A workshop on one protein surface: fitting a small helical binder to a LysR-family regulator

The target is a bacterial transcriptional regulator of the LysR family, a large group of proteins that bind DNA and switch genes on or off. The sequence used here may be one domain of it.

Target sequence: MDVRRLQAFAKVYDLRSFSRAGEDLLLSQPTISAHILALEEELDTQLFDRLGRTVLPTQAGEVLYRYCTTIFSQLDHARADILALSKRVAGELAVGGSTIPAQYIIPKLVAGFLAAYPEVRIDLKGGDTREITAMIVAGDAHLGIVGAPAAQPELVSRPILEDSLVLVAPKDMGAVSLDGGDWRARLVRLPWVMRESGSGTRLALERALAQADIDIRDLRAVLQVHSSLAVLECVEAGLGVSVVSHMAARAYLDRGTVSLLAAPELDMRRSFYAVHHGRRYMFPALRFFLAACCEL

The site combines a helix running from Arg287 to Glu295, a strand from Val156 to Glu162, and nearby pieces including Ala116, Tyr117, Arg269, His276, Met282 and Leu296. Greasy side chains such as Ile160, Leu290 and Phe288 sit among charged ones: Arg158, Arg269 and Arg287 are positive, Glu162 and Glu295 negative.

The binder is a 74-residue helical miniprotein.

Starting binder sequence: MKSSSDEEFDKRFENFKYLLEIFGEDFDEDLVEELLSALERSRDLEELNQFYNAFKRFVKDPFILRRAFRRFLR

The two are predicted to dock like this:
């Protein structure tokens, strides 16, 4: 049975008029009549007596109407339940994180979020800033938390937390000072453990160096690594100096295997950013997670 | 240099603008713009915090929004 035909039938039943039912449903009277005739043909019975000027339901019409009210009620119930699902905070959320956010920010954020929204499953994806932003563009991650704003015009970047980068050195490097004097010359003579070009940490160092009229390419790079953990391990092993988030350096500084180099001439403050696609549909879990990011 | 109070206002204001944007389908755009303009002119951190905290309850309970934003959402 066709729902459109049942609706036409129920309206004729309620209004006792084919003409008025057509007006109410925005259909012509011939169209209403065709719907009723199609139902009568399907059920092999008449649903209305069409005697005189009045439209009277038959006994079959009374039976059908009783079931129509139940059918329409259940359709309304299904629509309400489907609408409730679209507002439910559930499903899979793919969250990208560069190394510092993935280790020191995202786990605490996710713990609070899943306590509030236990029907969400979170997939944490790692990479540097460039890799995470590429994942968002491709649709492989829904958002990312990274150390620099996205370069891609389709992405929105919002600062959510400030970070301080620190210059770290091996414990036994001796008394090297980057405070005053010919500090630029001393800086470029140090052996450097470098991050990859997609790193937010490297980008922050580049910007600080440029403000001091130093090209990062002038640094004596002795190796390249792809995480802040690898940087700290290489510095601890005596391979050179580098910059990392103070969050990542804390354990190494506390146990005394890595030391801070004071570099007051370099402004190495940066922000962590929540990054997402600006034009893609934002399902509820994504919107609420982004709201949680703003609480940091 | 900005004061600590000015920095806190700026951070909360930008976060509030952002959140109103990503939940934009739930708000009258003209009333939102009027509210944001008034808050930016006043720079009243306590007032901003009141609206921001009411909005945070909206993301958990939509009925709270109707009571807190009534003047600006009509």
């Amino acid at each position: 049975m066709d729902v459109r035909r049942l609706q036409a039938f129920a309206k004729v039943y309620d209004l006792r008029s084919f003409s008025r039912a057509g007006e109410d449903l925005l259909l012509s009277q011939p169209t209403i009549s065709a719907h009723i005739l199609a139902l009568e043909e399907e059920l092999d019975t008449q649903l209305f007596d069409r005697l005189g000027r009045t439209v009277l339901p038959t006994q079959a019409g009374e039976v059908l109407y009783r079931y129509c009210t139940t059918i329409f009620s259940q359709l309304d119930h299904a629509r309400a339940d489907i609408l409730a699902l679209s507002k439910r905070v559930a499903g899979e959320l793919a969250v990208g994180g560069s190394t510092i956010p993935a280790q020191y920010i995202i786990p605490k954020l996710v713990a609070g979020f899943l306590a509030a929204y236990p029907e969400v499953r979170i997939d944490l994806k790692g990479g540097d800033t460039r890799e995470i932003t590429a994942m968002i563009v491709a649709g492989d991650a829904h958002l990312g938390i990274v150390g620099a704003p996205a370069a891609q015009p389709e992405l929105v970047s919002r600062p959510i937390l400030e970070d301080s980068l620190v210059l770290v050195a091996p414990k036994d490097m001796g008394a090297v000072s980057l405070d005053g004097g010919d500090w630029r010359a001393r800086l470029v003579r140090l052996p450097w453990v470098m991050r990859e070009s997609g790193s937010g940490t490297r980008l922050a160092l580049e910007r600080a160096l440029a403000q001091a009229d130093i090209d990062i390419r002038d640094l004596r790079a002795v190796l390249q690594v792809h995480s802040s953990l690898a940087v700290l391990e290489c510095v601890e092993a005596g391979l050179g100096v580098s910059v990392v988030s103070h969050m990542a350096a804390r354990a190494y500084l506390d146990r005394g295997t890595v030391s801070l180099l004071a570099a007051p001439e370099l402004d190495m403050r940066r922000s962590f950013y929540a990054v997402h696609h600006g034009r893609r549909y934002m399902f509820p879990a994504l919107r609420f997670f982004l709201a949680a990011c703003c609480e940091l | 240099m900005k004061s600590s109070s000015d920095e806190e206002f700026d951070k909360r204001f930008e976060n509030f603008k952002y959140l109103l944007e990503i939940f934009g389908e739930d708000f009258d755009e003209d009333l939102v713009e009027e509210l944001l303009s008034a808050l930016e002119r006043s720079r009243d951190l306590e007032e901003l915090n009141q609206f921001y905290n009411a909005f945070k309850r909206f993301v958990k309970d939509p009925f709270i929004l109707r009571r807190a934003f009534r003047r600006f959402l009509r």

Its first helix does most of the work. Tyr18, Leu19, Ile22 and Phe23 pack on the target, while Lys56 on the third helix forms a salt bridge with target Glu295. All structures, contacts and rankings below are computed predictions, plausible but not tested at the bench. Each variant is compared with the incumbent, the best design so far.

Problem: What follows from Asn15Tyr + Asp26Leu + Val59Met? On helix 1, the Asn15 side chain hydrogen-bonds to the backbone of target Cys294 and packs against that residue. Asp26, in a loop, only grazes target Arg287, and loop residue Val59 packs on target Phe288.

Solution: The variant ranks worse, and the incumbent stays. The model no longer places the binder with confidence, so there are no new contacts to read. Tyrosine is much bulkier than asparagine and may not fit at position 15, but three changes arrive together and none can be singled out.

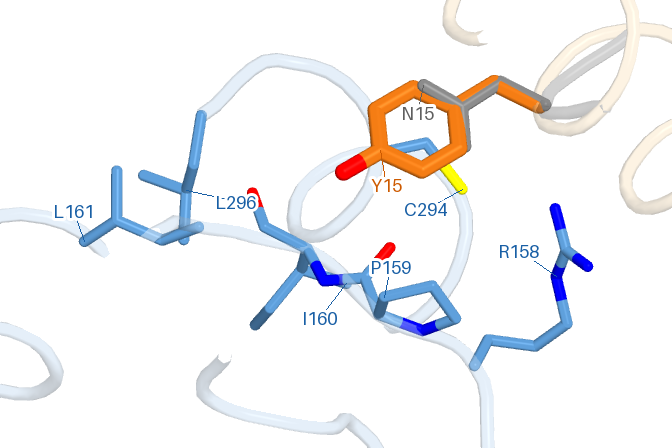
Asn15Tyr near target residues Arg158, Pro159, Ile160, Leu161, Cys294 and Leu296, with the old side chain gray, the new one orange and the target's residues blue; the variant is laid onto the earlier design's pose. Here and below, any dashes link polar atoms that lie close in one sampled model; the description keeps to bonds found in a majority of the models.

Problem: How does the starting design respond to Ile22Val + Val59His? Ile22 on helix 1 packs on target Met282, and Val59 packs on target Phe288.

Solution: The two designs rank level, so the incumbent is kept. The pose shifts: Val22 packs on Met282 and Arg287, His59 on Tyr117 and Phe288, and the binder's Asp26 gains a salt bridge with Arg287. Valine is slightly smaller than isoleucine but equally nonpolar, which probably lets it do a similar job.

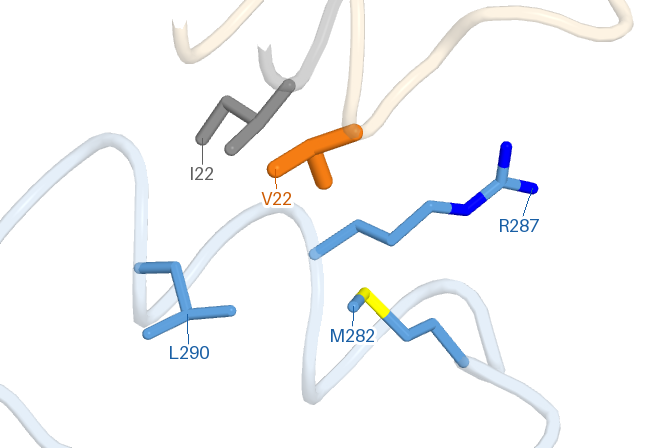
Ile22Val beside target residues Met282, Arg287 and Leu290.

Problem: What does Glu25Asp + Lys56Asn + Val59Lys do? Glu25 sits in a loop without steady target contact. Lys56 on helix 3 packs on target Glu295 and forms a salt bridge with it; Val59 still packs on Phe288.

Solution: This variant ranks better and becomes the incumbent, carrying all three changes. Asn56 replaces the salt bridge with a hydrogen bond to Glu295. Lys59 packs on Phe288, joined by the binder's Lys60, while Tyr52 loses its hydrogen bond to Glu295. These contacts do not clearly explain the gain, since a salt bridge has been given up, and the changes are not separated.

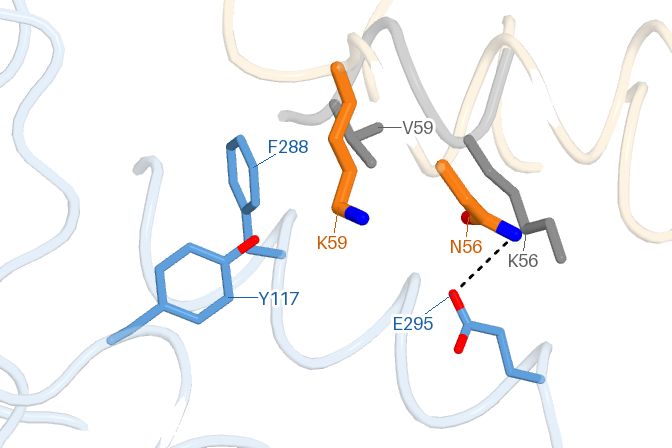
Val59Lys and Lys56Asn near target residues Tyr117, Phe288 and Glu295.

Problem: Is the new hydrogen bond at position 56 needed? The test is Asp6Glu + Asn56Ala. Asp6, near the start of helix 1, has no steady target contact; Asn56 hydrogen-bonds to target Glu295.

Solution: Here the variant ranks worse, and the incumbent remains. No reliable placement of the binder emerges. Alanine cannot make asparagine's side-chain hydrogen bond, a likely part of the loss, though Asp6Glu is present too.

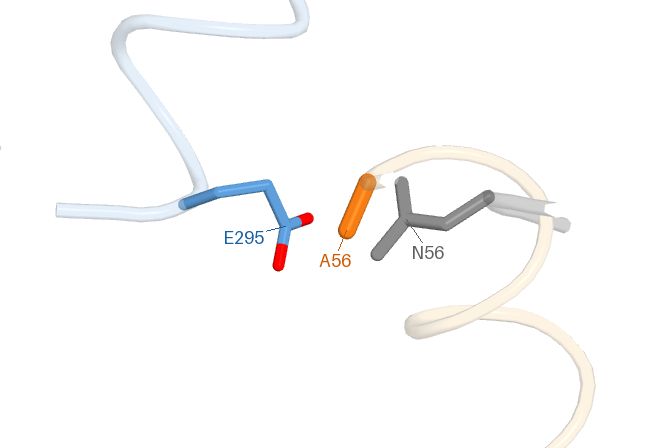
Asn56Ala beside target residue Glu295.

Problem: Can the first turns of helix 1 be put to use with Glu7Arg + Lys11Arg + Arg12Lys? None of the three old side chains holds a steady contact with the target.

Solution: The variant ranks better and is the new incumbent, keeping all three changes. Arg7 forms a salt bridge with target Glu162, although it also lies close to the like-charged Arg269. Arg11 packs on Pro159 and Ile160, and its side chain hydrogen-bonds to the backbone of Ile160 and Leu296. Lys12 packs on Glu295 and bonds to its backbone. The pose shifts as well: Asn15 bonds to the backbone of Pro159, Tyr18 trades Cys294 for Val156, and Ile22 trades Leu290 for Arg287. Swapping a negative residue for a positive one opposite Glu162 probably helps, but the three changes share the credit.

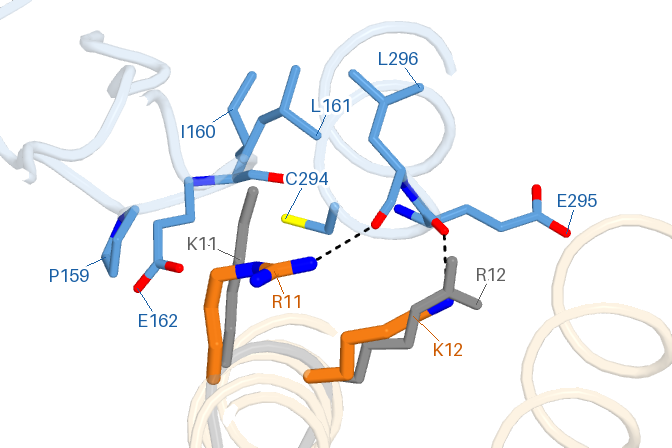
Lys11Arg and Arg12Lys near target residues Pro159, Ile160, Leu161, Glu162, Cys294, Glu295 and Leu296, with the old binder laid onto the new pose.

Problem: Does Tyr52 need its hydroxyl? The variant is Asp10Glu + Tyr52Phe. Asp10 on helix 1 has no steady target contact. Tyr52 on helix 3 packs on target Cys294 and Glu295, and its side chain hydrogen-bonds to the backbone of Cys294.

Solution: Neither design outranks the other, and the incumbent stays. Phe52 packs on the same two residues without the hydrogen bond. In a shifted pose, the binder's Phe58 now packs on Phe288, while Lys59 loses a hydrogen bond to Tyr117. The aromatic ring alone seems to be an adequate stand-in for tyrosine.

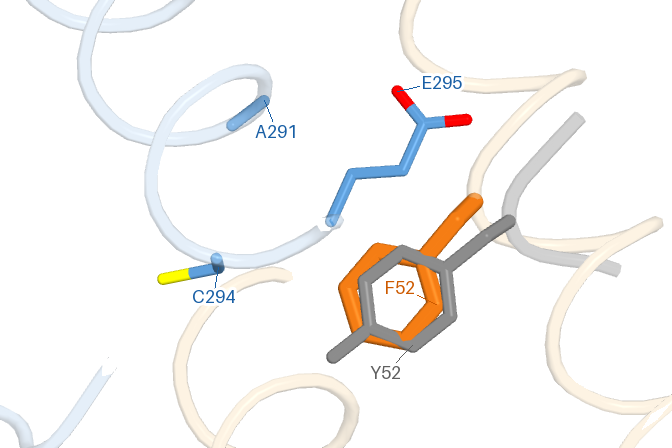
Tyr52Phe beside target residues Ala291, Cys294 and Glu295.

Problem: How does the interface take Leu19Met + Pro62Phe? Leu19 on helix 1 packs on target Leu290, Ala291 and Cys294. Pro62, on helix 4, has no steady target contact.

Solution: The variant ranks far worse, leaving the incumbent in place. The model cannot settle on a pose. Methionine is nonpolar like leucine but differently shaped, and may fill the space less well; phenylalanine at 62 could equally be at fault.

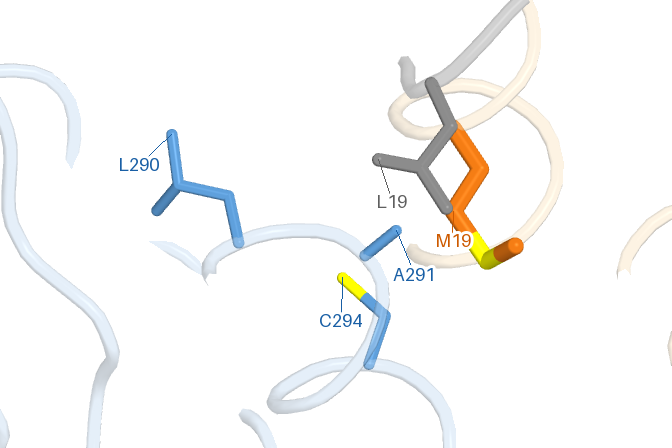
Leu19Met beside target residues Leu290, Ala291 and Cys294.

Problem: What changes with Asn53Arg + Lys60Gly? Asn53 on helix 3 makes only slight contact with target Glu295, and Lys60 in the loop only grazes target Lys87.

Solution: The variant ranks better, so Arg53 and Gly60 join the incumbent. Yet the new contacts are modest: Arg53 still only brushes Glu295, Gly60 lightly meets Phe288, and in the shifted pose Lys59 lacks its hydrogen bond to Tyr117. Removing one of two like charges, Lys60 near Lys87, may ease some repulsion, but the contacts do not settle the matter.

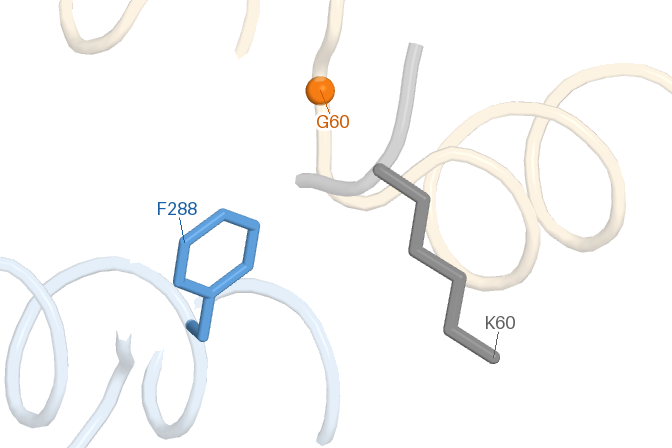
Lys60Gly near target residue Phe288, with the old binder laid onto the new pose.

Problem: What does Glu14Trp do on its own? Glu14 lies on helix 1, where its backbone, not its side chain, hydrogen-bonds to target Arg158.

Solution: The ranking is level, and the incumbent is retained. Trp14 makes only light contact with Arg158, and the backbone hydrogen bond is gone. Why this costs nothing overall is not evident from the contacts.

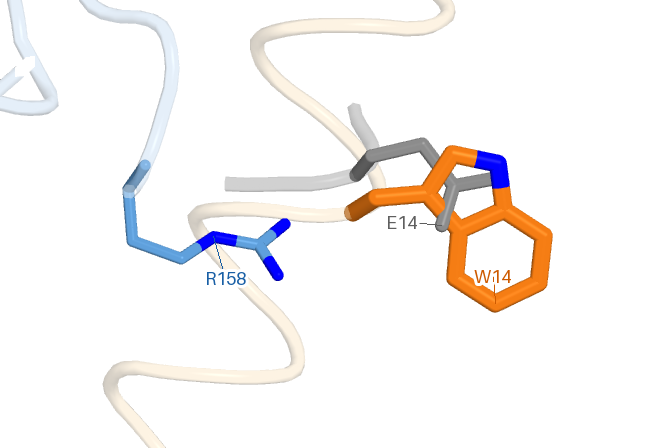
Glu14Trp beside target residue Arg158.

Problem: How do Arg7Lys + Arg11Phe + Ile22Asp affect helix 1? Arg7 holds its salt bridge with target Glu162 near Arg269. Arg11 packs on Pro159 and Ile160 and hydrogen-bonds to the backbone of Ile160. Ile22 packs on Met282 and Arg287.

Solution: The variant ranks far worse, and the incumbent stands. No trustworthy pose remains. Ile22Asp puts a charge where a greasy side chain met Met282, a plausible source of harm, but the other two changes cannot be cleared.

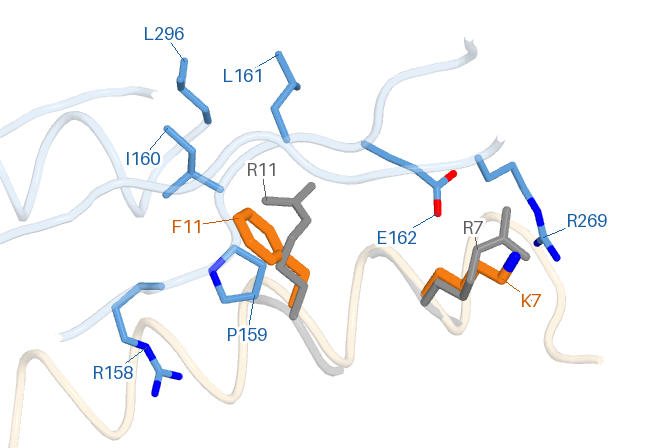
Arg11Phe and Arg7Lys near target residues Arg158, Pro159, Ile160, Leu161, Glu162, Arg269 and Leu296, with the variant laid onto the earlier design's pose.

Problem: What if position 52 loses its ring altogether, through Tyr52Leu alone? Tyr52 packs on target Cys294 and Glu295.

Solution: The variant ranks better and becomes the incumbent; as a single change, Tyr52Leu earns the credit. Leu52 itself touches Cys294 and Glu295 only lightly. Around it, Arg53 now packs on Glu295, and Asn56 packs on and hydrogen-bonds to Tyr117, while Lys12 stops packing on Glu295. The smaller leucine may leave its neighbours more room.

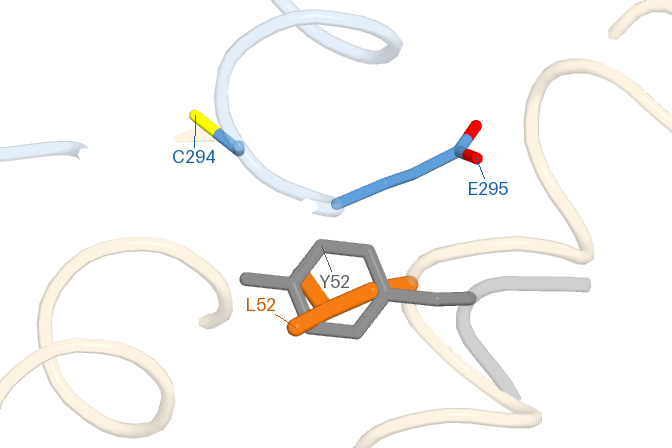
Tyr52Leu beside target residues Cys294 and Glu295.

Problem: What do Ile22Ala + Phe55Met + Lys59His do together? Ile22 packs on target Met282 and Arg287. Phe55 on helix 3 lightly touches Phe288 and Ala291. Lys59 packs on Tyr117, and its side chain hydrogen-bonds to the backbone of Ala116.

Solution: The variant ranks far worse, and the incumbent holds. Ala22 has no steady contact, Met55 touches the same residues as before, and His59 only skims Tyr117 and Phe288. Phe23 moves from Phe288 to Met282 and Leu290, Tyr18 leaves Leu290, and Asn56 loses its hydrogen bond to Tyr117. A new salt bridge between Arg53 and Glu295 does not make up for this. Alanine is probably too small to replace isoleucine's packing, though the losses at 59 may matter as well.

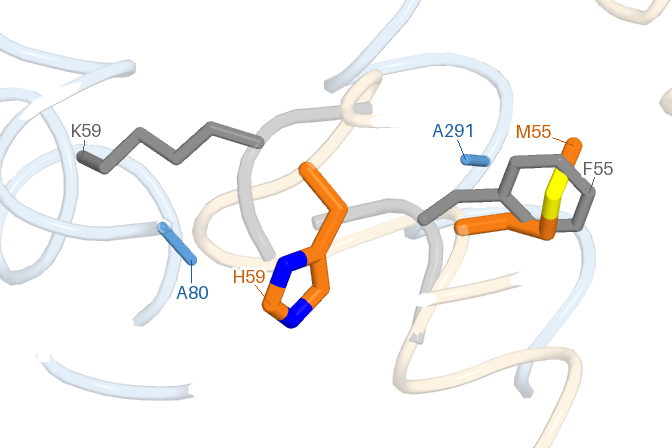
Lys59His and Phe55Met near target residues Ala80 and Ala291, with the old binder laid onto the new pose.

Problem: Does shortening the acid at position 14, with Glu14Asp alone, matter? The backbone of Glu14 hydrogen-bonds to target Arg158.

Solution: It makes no real difference to the ranking, and the incumbent stays. Asp14 keeps the backbone hydrogen bond, and the binder's Phe63 comes to pack on target Arg79. Aspartate has the same charge as glutamate, so a similar result is reasonable.

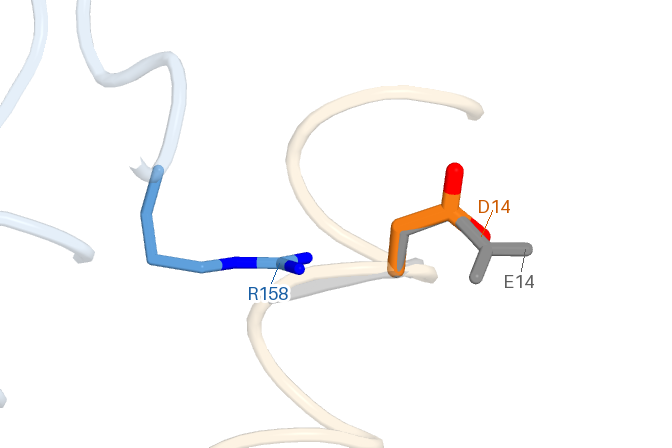
Glu14Asp beside target residue Arg158, with the old binder laid onto the new pose.

Problem: What becomes of helix 1 with Arg11Phe + Lys12Arg + Glu14Ile? Arg11 packs on target Pro159 and Ile160 and hydrogen-bonds to the backbone of Leu296. Lys12 lightly touches Cys294, Glu295 and Leu296. The backbone of Glu14 bonds to Arg158.

Solution: The variant ranks far worse, and the incumbent is unchanged. The binder again has no dependable placement. Phenylalanine cannot supply arginine's side-chain hydrogen bond, which may contribute, but the three changes are not tested apart.

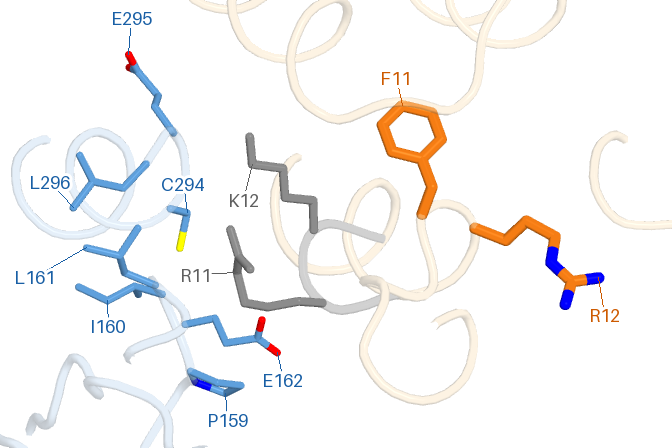
Arg11Phe and Lys12Arg near target residues Pro159, Ile160, Leu161, Glu162, Cys294, Glu295 and Leu296, with the variant laid onto the earlier design's pose.

The best design overall is therefore the one completed by Tyr52Leu. It ranks far better than the starting design, and its predicted interface is confident.

Final binder sequence: MKSSSDREFDRKFENFKYLLEIFGDDFDEDLVEELLSALERSRDLEELNQFLRAFNRFKGDPFILRRAFRRFLR

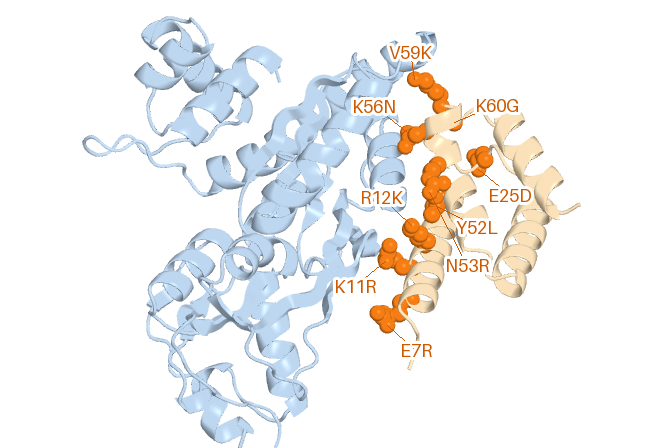
The whole final complex, with the target pale blue, the binder pale orange, and the side chains that differ from the start shown as orange spheres.

What does this target want from a binder? The predictions favor a first helix with a nonpolar face: Leu19 against Leu290, Ala291 and Cys294, Ile22 against Met282 and Arg287, and Phe23 against Arg287 and Phe288. At position 22, valine holds level, while alanine and aspartate appear only in variants that rank far worse, always with other changes. Tyr18, which packs on Val156, Arg158 and Leu290 and hydrogen-bonds to His276, is never changed, nor is Phe23, so their importance is inferred from contacts alone.

At the start of that helix, the predictions favor positive, hydrogen-bonding side chains: Arg7 facing Glu162, and Arg11 reaching the backbone of Leu296. Phenylalanine at 11 is best avoided, since both variants carrying it rank far worse, though never on its own. Asn15 looks worth keeping for its polar contacts with Arg158 and Pro159. Position 14 is forgiving: tryptophan and aspartate alone both rank level.

On the third helix, a small polar Asn56 suits Tyr117 and Glu295, and alanine there is doubtful. Leucine at 52 is the one clearly isolated gain. Arg53 offers a positive charge to Glu295, and Lys59 reaches Ala116 and Tyr117, although its benefit is never separated from that of its companions. Above all, the predictions advise against trimming or charging the greasy face of helix 1.